The target was a UPF0033 domain-containing protein from Methanoculleus. Its binding site spanned a loop (Cys9 to Ala15), the helix after it (Met17 to Arg26), and nearby strand residues including Asp8, Glu36, Asn63 and Val66.

Target sequence: MYADLTADCIGACEAPMLIVKEMFGRLKKGQVLQVETDKPGVVQDVTSWAESQGFSIEEQLKNAGVTTLYIRKTAEWSEEQEKTVQTAEQRR

Starting 83-residue minibinder: NGYREFFPGLSDEEYRRKYREYFETYEKMTELKKLARKMLANGISPEEIMKIIKKVIKERGYDIEYHYKHMKEYLKALLRARQ

A model of the two together, with the target as the first chain:
């Protein structure tokens, strides 16, 4: 599948959610991020986050311990959405 | 940047420094990963790839212990996945 941006998180990628969120900030609505990882915990974290934001997991492929995710920015993800999450956390 | 939860317990200045350092390291690793993938695609052996990677790390002044170690682990994972 075609992707507009890629995040290669195979091996050393200590804060993969930071990378994924940074790349999504660069994406336009309707564009696709490819994420590659050899860690099931990363797959779980990325997919859970994407679903919580209303983004679509267009494809998920696995080959010999490496998972490749294609995630479409199907909803507006902007500074406004990010502020709402941060505000809720601060109120806790 | 607004992702402070990745670096809890830091002052604003320390957070900006950590975020910048993390991304600089990530970009250096990404460069090396792309180079390794290109060399694999051209049929260069894993042993020779690691020799070239080590030389590139030294030439660019990157932290050799960090980047060489992690590139070795990356190449092993990549070979398993691509074969």
């Amino acid at each position: 599948m075609y992707a507009d941006l890629t995040a290669d998180c195979i091996g050393a990628c200590e804060a993969p959610m930071l990378i994924v969120k940074e790349m999504f900030g660069r994406l336009k609505k309707g564009q696709v991020l490819q994420v590659e990882t050899d860690k099931p915990g990363v797959v779980q974290d990325v997919t859970s986050w994407a679903e919580s934001q209303g983004f679509s997991i267009e494809e998920q492929l696995k080959n010999a311990g490496v998972t490749t995710l294609y995630i479409r920015k199907t909803a507006e993800w902007s500074e406004e959405q990010e502020k709402t999450v941060q505000t809720a956390e601060q109120r806790r | 940047n607004g992702y402070r939860e990745f670096f809890p317990g830091l002052s604003d200045e320390e957070y900006r420094r950590k975020y910048r350092e993390y991304f600089e390291t990530y970009e250096k690793m990404t460069e090396l990963k792309k180079l390794a993938r290109k060399m694999l695609a051209n049929g260069i052996s894993p042993e020779e790839i690691m020799k070239i990677i080590k030389k590139v790390i030294k030439e660019r002044g990157y932290d050799i212990e960090y980047h060489y170690k992690h590139m070795k682990e990356y190449l092993k994972a990549l070979l398993r996945a691509r074969q």

All structures and effects came from computational prediction, and none was measured. Each round tested one binder mutation against the working design, the best so far. The contact partners named are target residues unless assigned to the binder.

## Round 1: Y26I

Tyr26, in the binder's first helix, packed against Ile19. The predicted binding call for Y26I was a loss. Isoleucine still reached Ile19, and binder Arg82 gained a salt bridge to Glu36, so the contacts did not explain the decline.

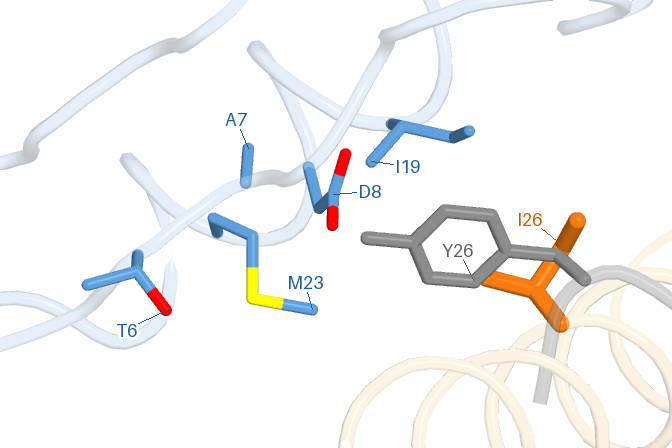
Y26I near target Asp8, Ile19 and Met23, with the old side chain gray, the new one orange and target residues blue. The close-ups each come from a single predicted structure, whose polar contacts are dashed; the discussion ignores those that don't recur across predictions.

## Round 2: R37H

Arg37, also in helix 1, formed salt bridges with Asp8 and Glu36. R37H appeared to leave predicted affinity far lower. The variant could not be placed reliably on the target. Histidine is shorter and mostly uncharged, so it probably could not bridge the two acids.

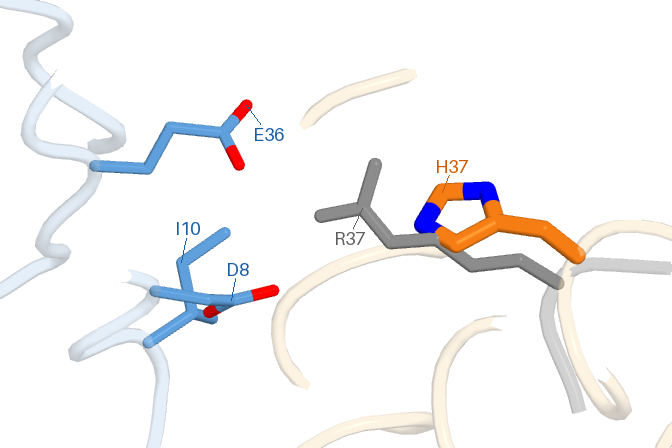
R37H with target Asp8, Ile10 and Glu36.

## Round 3: F7Y

Phe7, in the binder's N-terminal loop, rested on Leu18. Introducing F7Y kept predicted affinity about the same. Tyrosine found no lasting partner, and the binder shifted, its Tyr3 leaving Lys21 and its Phe6 leaving Met17. This loop's packing seemed to contribute little.

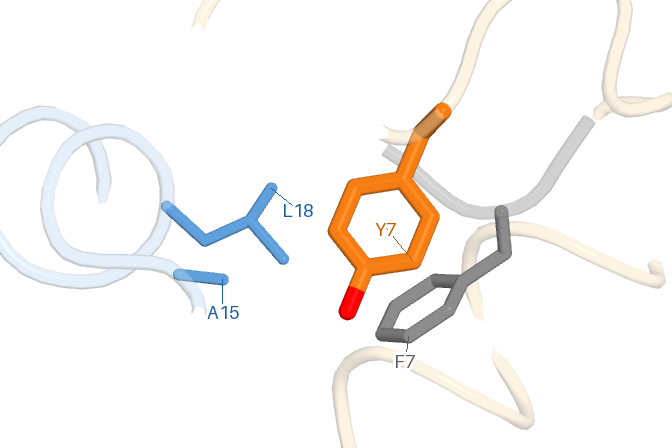
F7Y with target Ala15 and Leu18.

## Round 4: Y22V

Tyr22 in helix 1 hydrogen-bonded to the Ala15 backbone and lay against Ala15, Leu18 and Ile19. With Y22V, binding was expected to increase, and the variant became the working design. Valine touched only Leu18, but new salt bridges joined binder Lys18 to Glu14 and binder Lys33 to Asp8. Removing the bulky ring may have let the helix settle into a better position for these charge pairs.

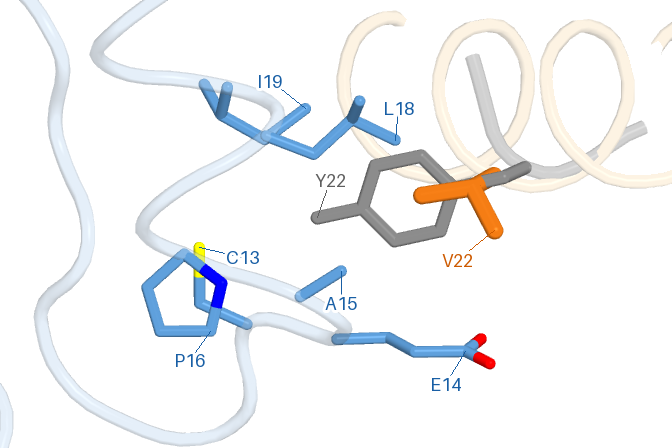
Y22V beside target Glu14, Ala15, Leu18 and Ile19.

## Round 5: K33E

Lys33 in helix 1 packed and formed a salt bridge with Asp8, and hydrogen-bonded to the Asp8 and Ile10 backbone. Calculations indicated that K33E strongly disfavored complex formation. No dependable binding arrangement emerged. Glutamate would likely repel Asp8, and it cannot donate hydrogen bonds to backbone carbonyls.

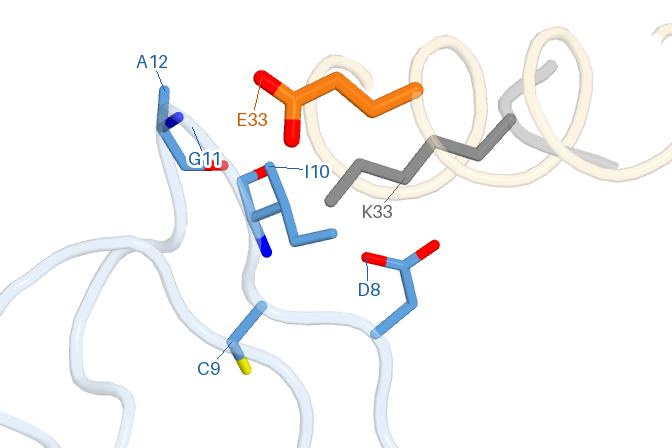
K33E overlaid on the earlier design's pose, with target Asp8, Ile10 and Ala12.

## Round 6: K33R

Arginine next replaced the same lysine, with its salt bridge and backbone bonds. The predicted call for K33R was a large loss. Arginine kept those interactions and added a bond to the Ala12 backbone, losing only the packing on Asp8. The contacts hardly accounted for so large a drop, though the broader guanidinium group may have fitted poorly.

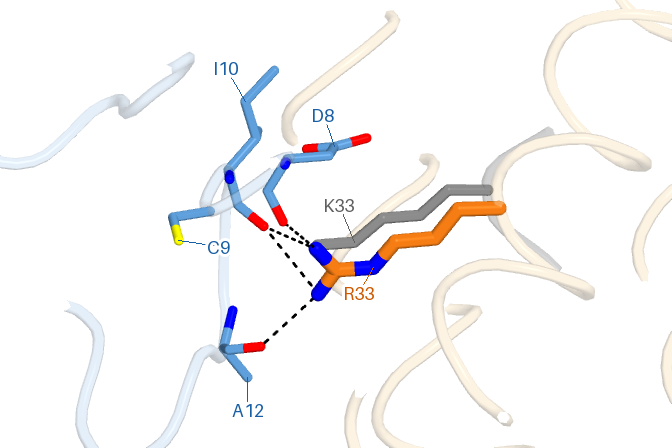
K33R with target Asp8, Cys9, Ile10 and Ala12.

## Round 7: F23N

Phe23 in helix 1 lay across Ile19, Glu22, Met23 and Arg26. F23N left modelled affinity much lower. Asparagine only grazed Leu18, Ile19 and Glu22, suggesting that a small polar side chain could not cover this partly hydrophobic helix face.

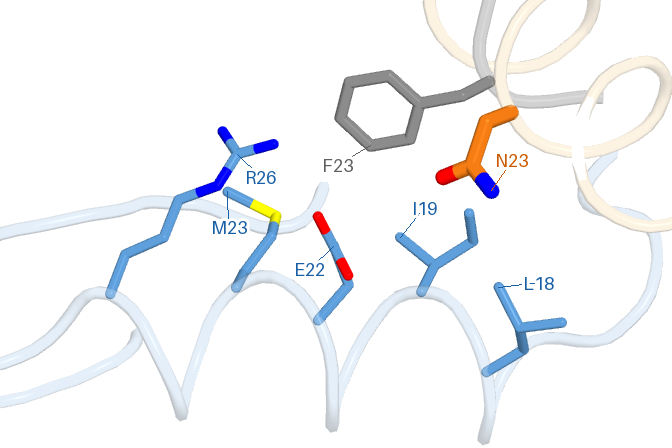
F23N facing target Leu18, Ile19, Glu22, Met23 and Arg26.

## Round 8: E27Q

Glu27 in helix 1 just brushed Arg26. Introducing E27Q preserved predicted affinity. Glutamine made no consistent contact, and binder Val22 slipped off Leu18. The charge at this peripheral position was apparently dispensable.

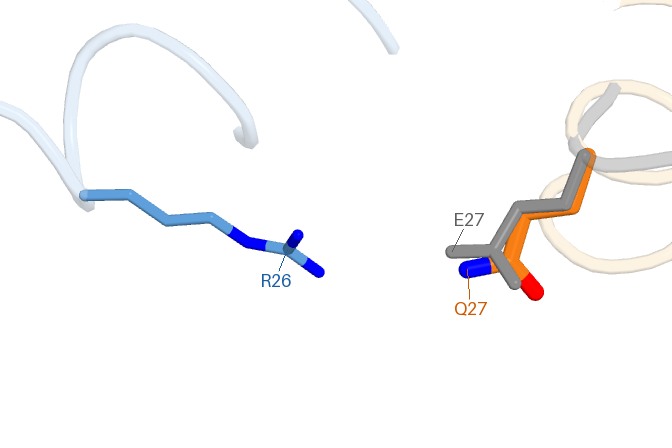
E27Q near target Arg26.

## Round 9: A77I

Ala77, in the binder's third helix, scarcely reached Ile10, Asp38 and Val66. Binding was expected to rise with A77I, which joined Y22V in the working design. Isoleucine packed against Ile10 and Asp38, probably filling space that alanine had left open beside the hydrophobic Ile10.

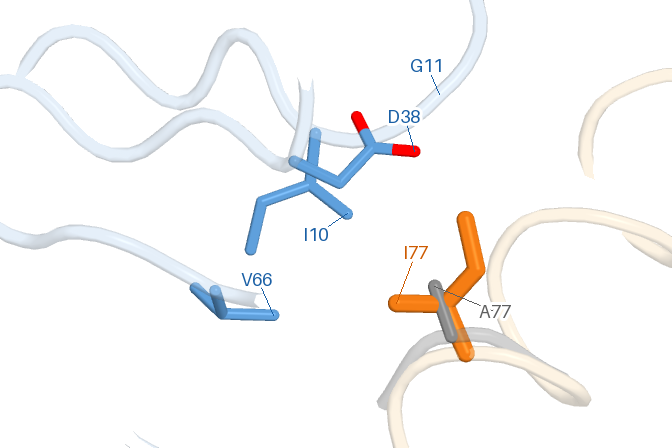
A77I among target Ile10, Gly11, Asp38 and Val66.

## Round 10: G2H

Gly2, in the N-terminal loop, made a backbone hydrogen bond to Glu79. G2H was computed to be neutral toward complex formation. Histidine lightly touched Met17, while binder Tyr3 came off Leu18, a rearrangement consistent with a loosely held terminus.

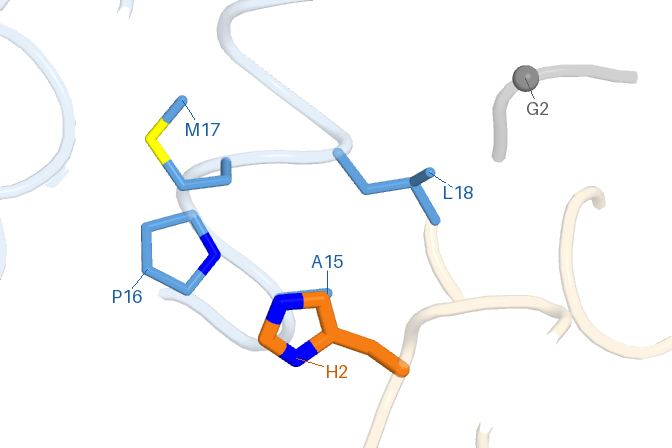
G2H near target Met17 and Leu18, with the old binder overlaid on the new pose.

## Round 11: F23I

Phe23 now packed against Ile19 and Glu22. The predicted call for F23I was no change. Isoleucine lay on Leu18 and Glu22. Binder Glu27 gained a salt bridge to Arg26, while binder Lys33 lost a bond to the Ala12 backbone. Taken with F23N, this suggested that the position needed hydrophobic bulk but not necessarily a ring.

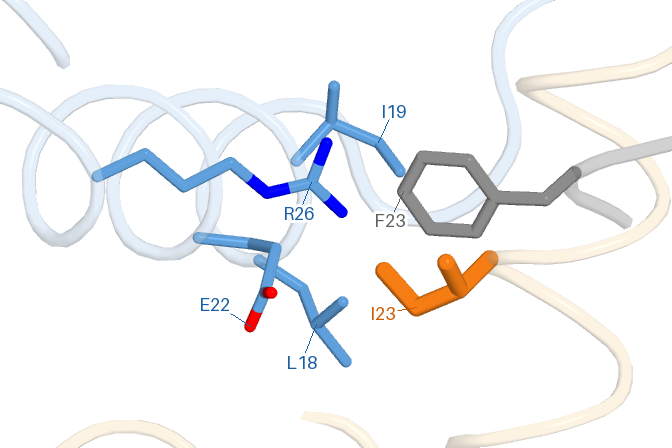
F23I with target Leu18, Ile19, Glu22 and Arg26.

## Round 12: A81M

Ala81 in helix 3 hydrogen-bonded through its backbone to Asn63. A81M appeared to leave predicted affinity higher and was carried into the working design. Methionine kept that bond and also packed against Val66, so its long, flexible side chain plausibly added hydrophobic contact at little cost.

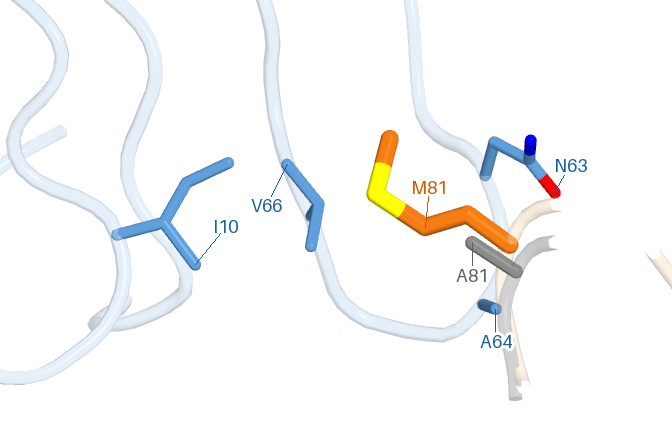
A81M with target Ile10, Asn63, Ala64 and Val66.

## Round 13: G2H

G2H was tried again on the updated design, where Gly2 had no regular partner. Introducing it kept predicted affinity level. Histidine found no partner either, which likely explained the result, although binder Tyr3 picked up packing on Lys83.

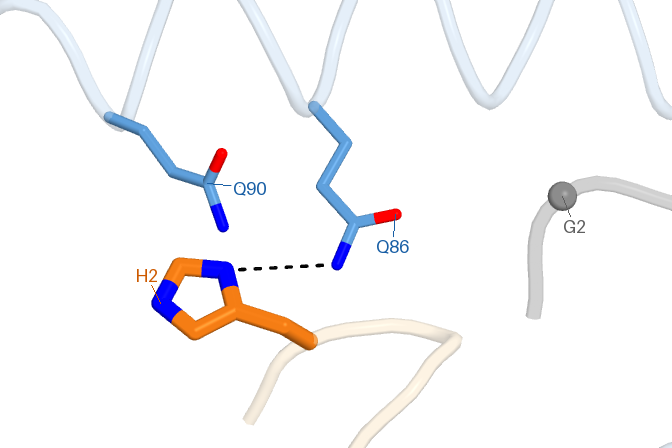
G2H with target Gln86 and Gln90, the old binder overlaid on the new pose.

## Round 14: F6Y

Phe6, in the N-terminal loop, sat on Met17 and Leu18. With F6Y, binding was expected to stay level with the working design. Tyrosine retained both contacts and hydrogen-bonded to Lys21, and binder Tyr3 again reached Lys83. An exposed hydrogen bond competes with water, which may be why it added nothing evident.

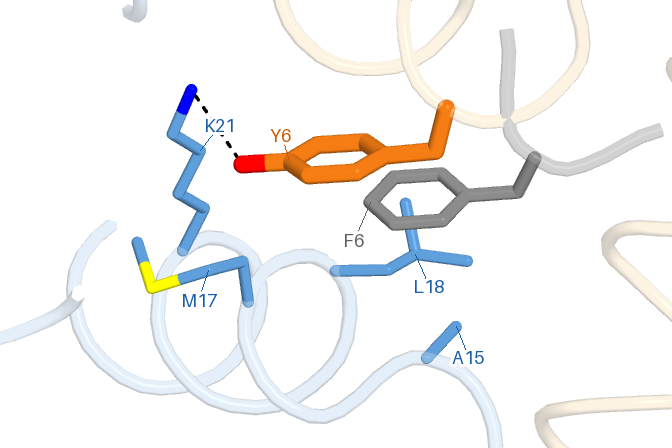
F6Y beside target Met17, Leu18 and Lys21.

## Round 15: Y74K

Tyr74 in helix 3 hydrogen-bonded to Asp8 and packed against Asp8 and Ile10. Calculations indicated that Y74K strongly disfavored binding. Lysine touched only Ile10, while binder Tyr26 lost packing on Cys13 and binder Lys33 lost its Ala12 bond. An unpaired positive charge may have been costly here, with binder Lys33 and Arg37 already engaging Asp8.

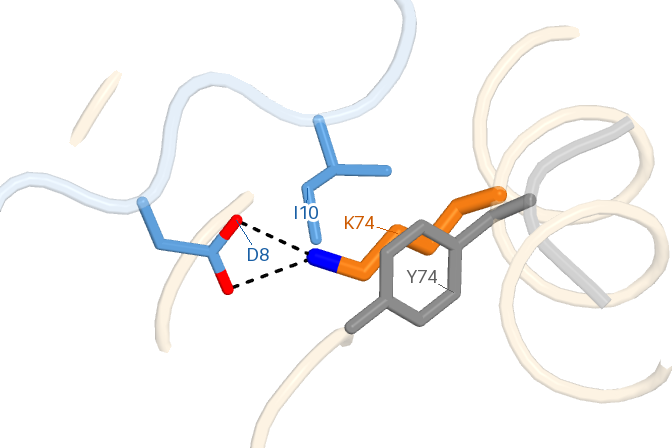
Y74K with target Asp8 and Ile10.

## Round 16: N1Q

Asn1, at the binder's tip, had no stable contact with the target. The predicted call for N1Q was no change. Glutamine made none either, as might be expected of a similar amide outside the interface.

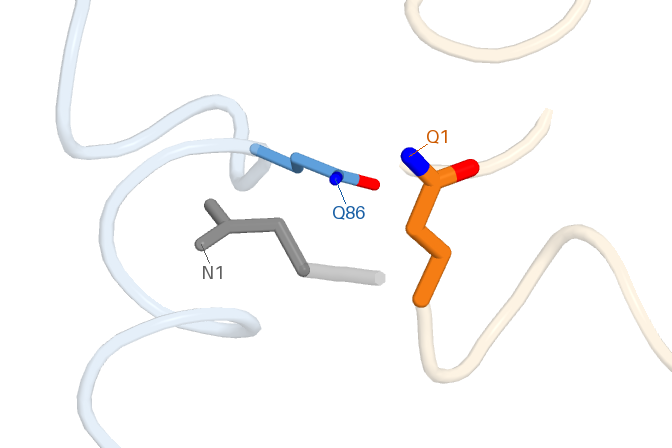
N1Q with target Gln86, the old binder overlaid on the new pose.

## Round 17: F7H

Phe7 still rested on Leu18. F7H seemed to leave predicted affinity where it was. Histidine held no persistent contact, and binder Lys18 lost its salt bridge to Glu14. Neither interaction appeared essential, echoing the tolerance of F7Y.

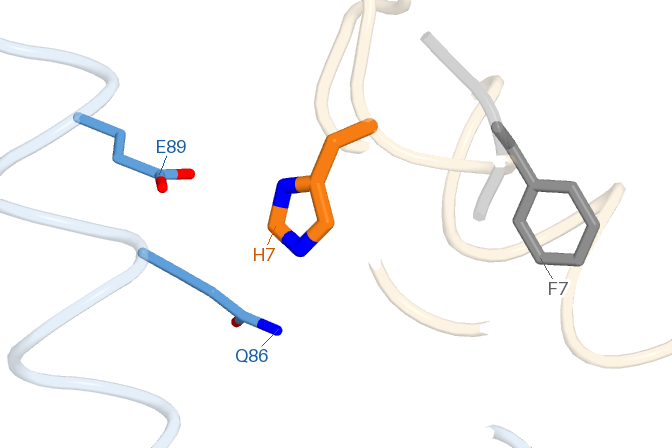
F7H with target Gln86 and Glu89, the old binder overlaid on the new pose.

## Round 18: Y74A

Alanine replaced Tyr74, the ring contacting Asp8 and Ile10. Introducing Y74A kept predicted affinity about the same. Alanine did not engage the target, and binder Ile77 gained packing on Asp38. Binder Tyr26 and Lys33 lost the same contacts as with Y74K, so that earlier drop probably came from adding lysine rather than removing tyrosine.

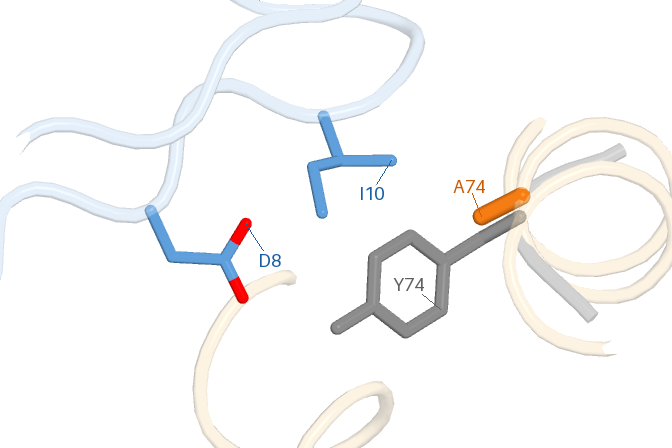
Y74A with target Asp8 and Ile10.

## Round 19: K33N

Lys33 packed and paired with Asp8, and bonded to the backbone of Asp8, Ile10 and Ala12. With K33N, binding was expected to decrease. Asparagine made only a hydrogen bond to Asp8, and binder Tyr26 came off Cys13. The short, neutral amide presumably lacked the reach and charge to hold the target loop.

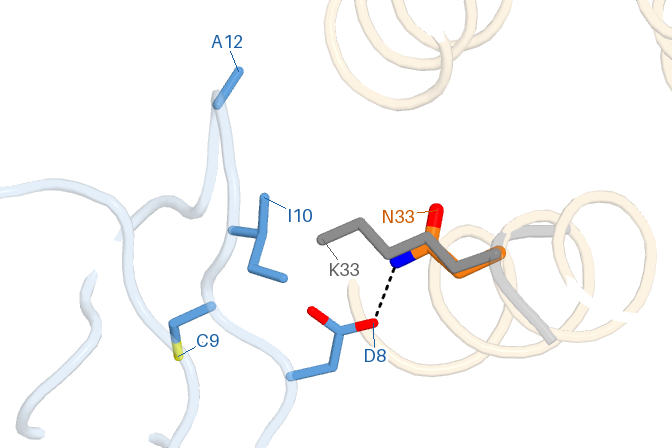
K33N with target Asp8, Cys9, Ile10 and Ala12.

## Final design

The best design combined Y22V, A77I and A81M. It was predicted to bind far better than the start, with a confidently modelled interface.

Final sequence: NGYREFFPGLSDEEYRRKYREVFETYEKMTELKKLARKMLANGISPEEIMKIIKKVIKERGYDIEYHYKHMKEYLKILLRMRQ

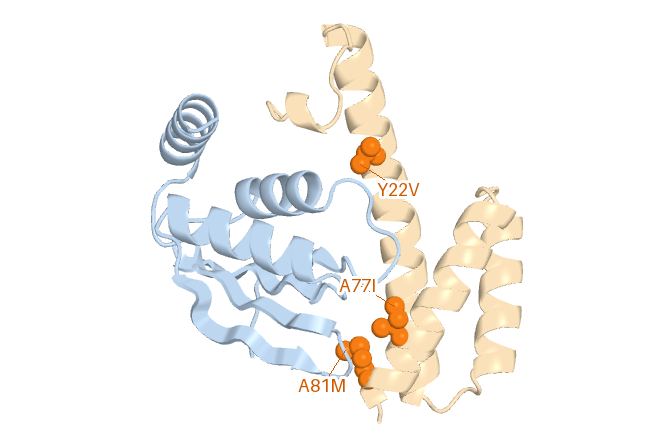
The final complex, with the target pale blue, the binder pale orange and the side chains changed from the start as orange spheres.

## What the target wanted

The predictions favored a charged anchor: binder Lys33 against target Asp8 and the adjoining loop backbone, and binder Arg37 bridging Asp8 and Glu36. Glutamate, asparagine and even arginine fared worse at 33, as did histidine at 37.

Around that anchor, they favored hydrophobic side chains of suitable size. Facing the target helix, these were a compact valine at binder position 22, phenylalanine or isoleucine rather than asparagine at 23, and tyrosine rather than isoleucine at 26. In helix 3, Ile77 against target Ile10 and Met81 against target Val66 each did better than alanine.

Binder position 74 accepted tyrosine or alanine, but lysine was one to avoid. The substitutions tried at binder positions 1, 2, 6, 7 and 27 made little predicted difference.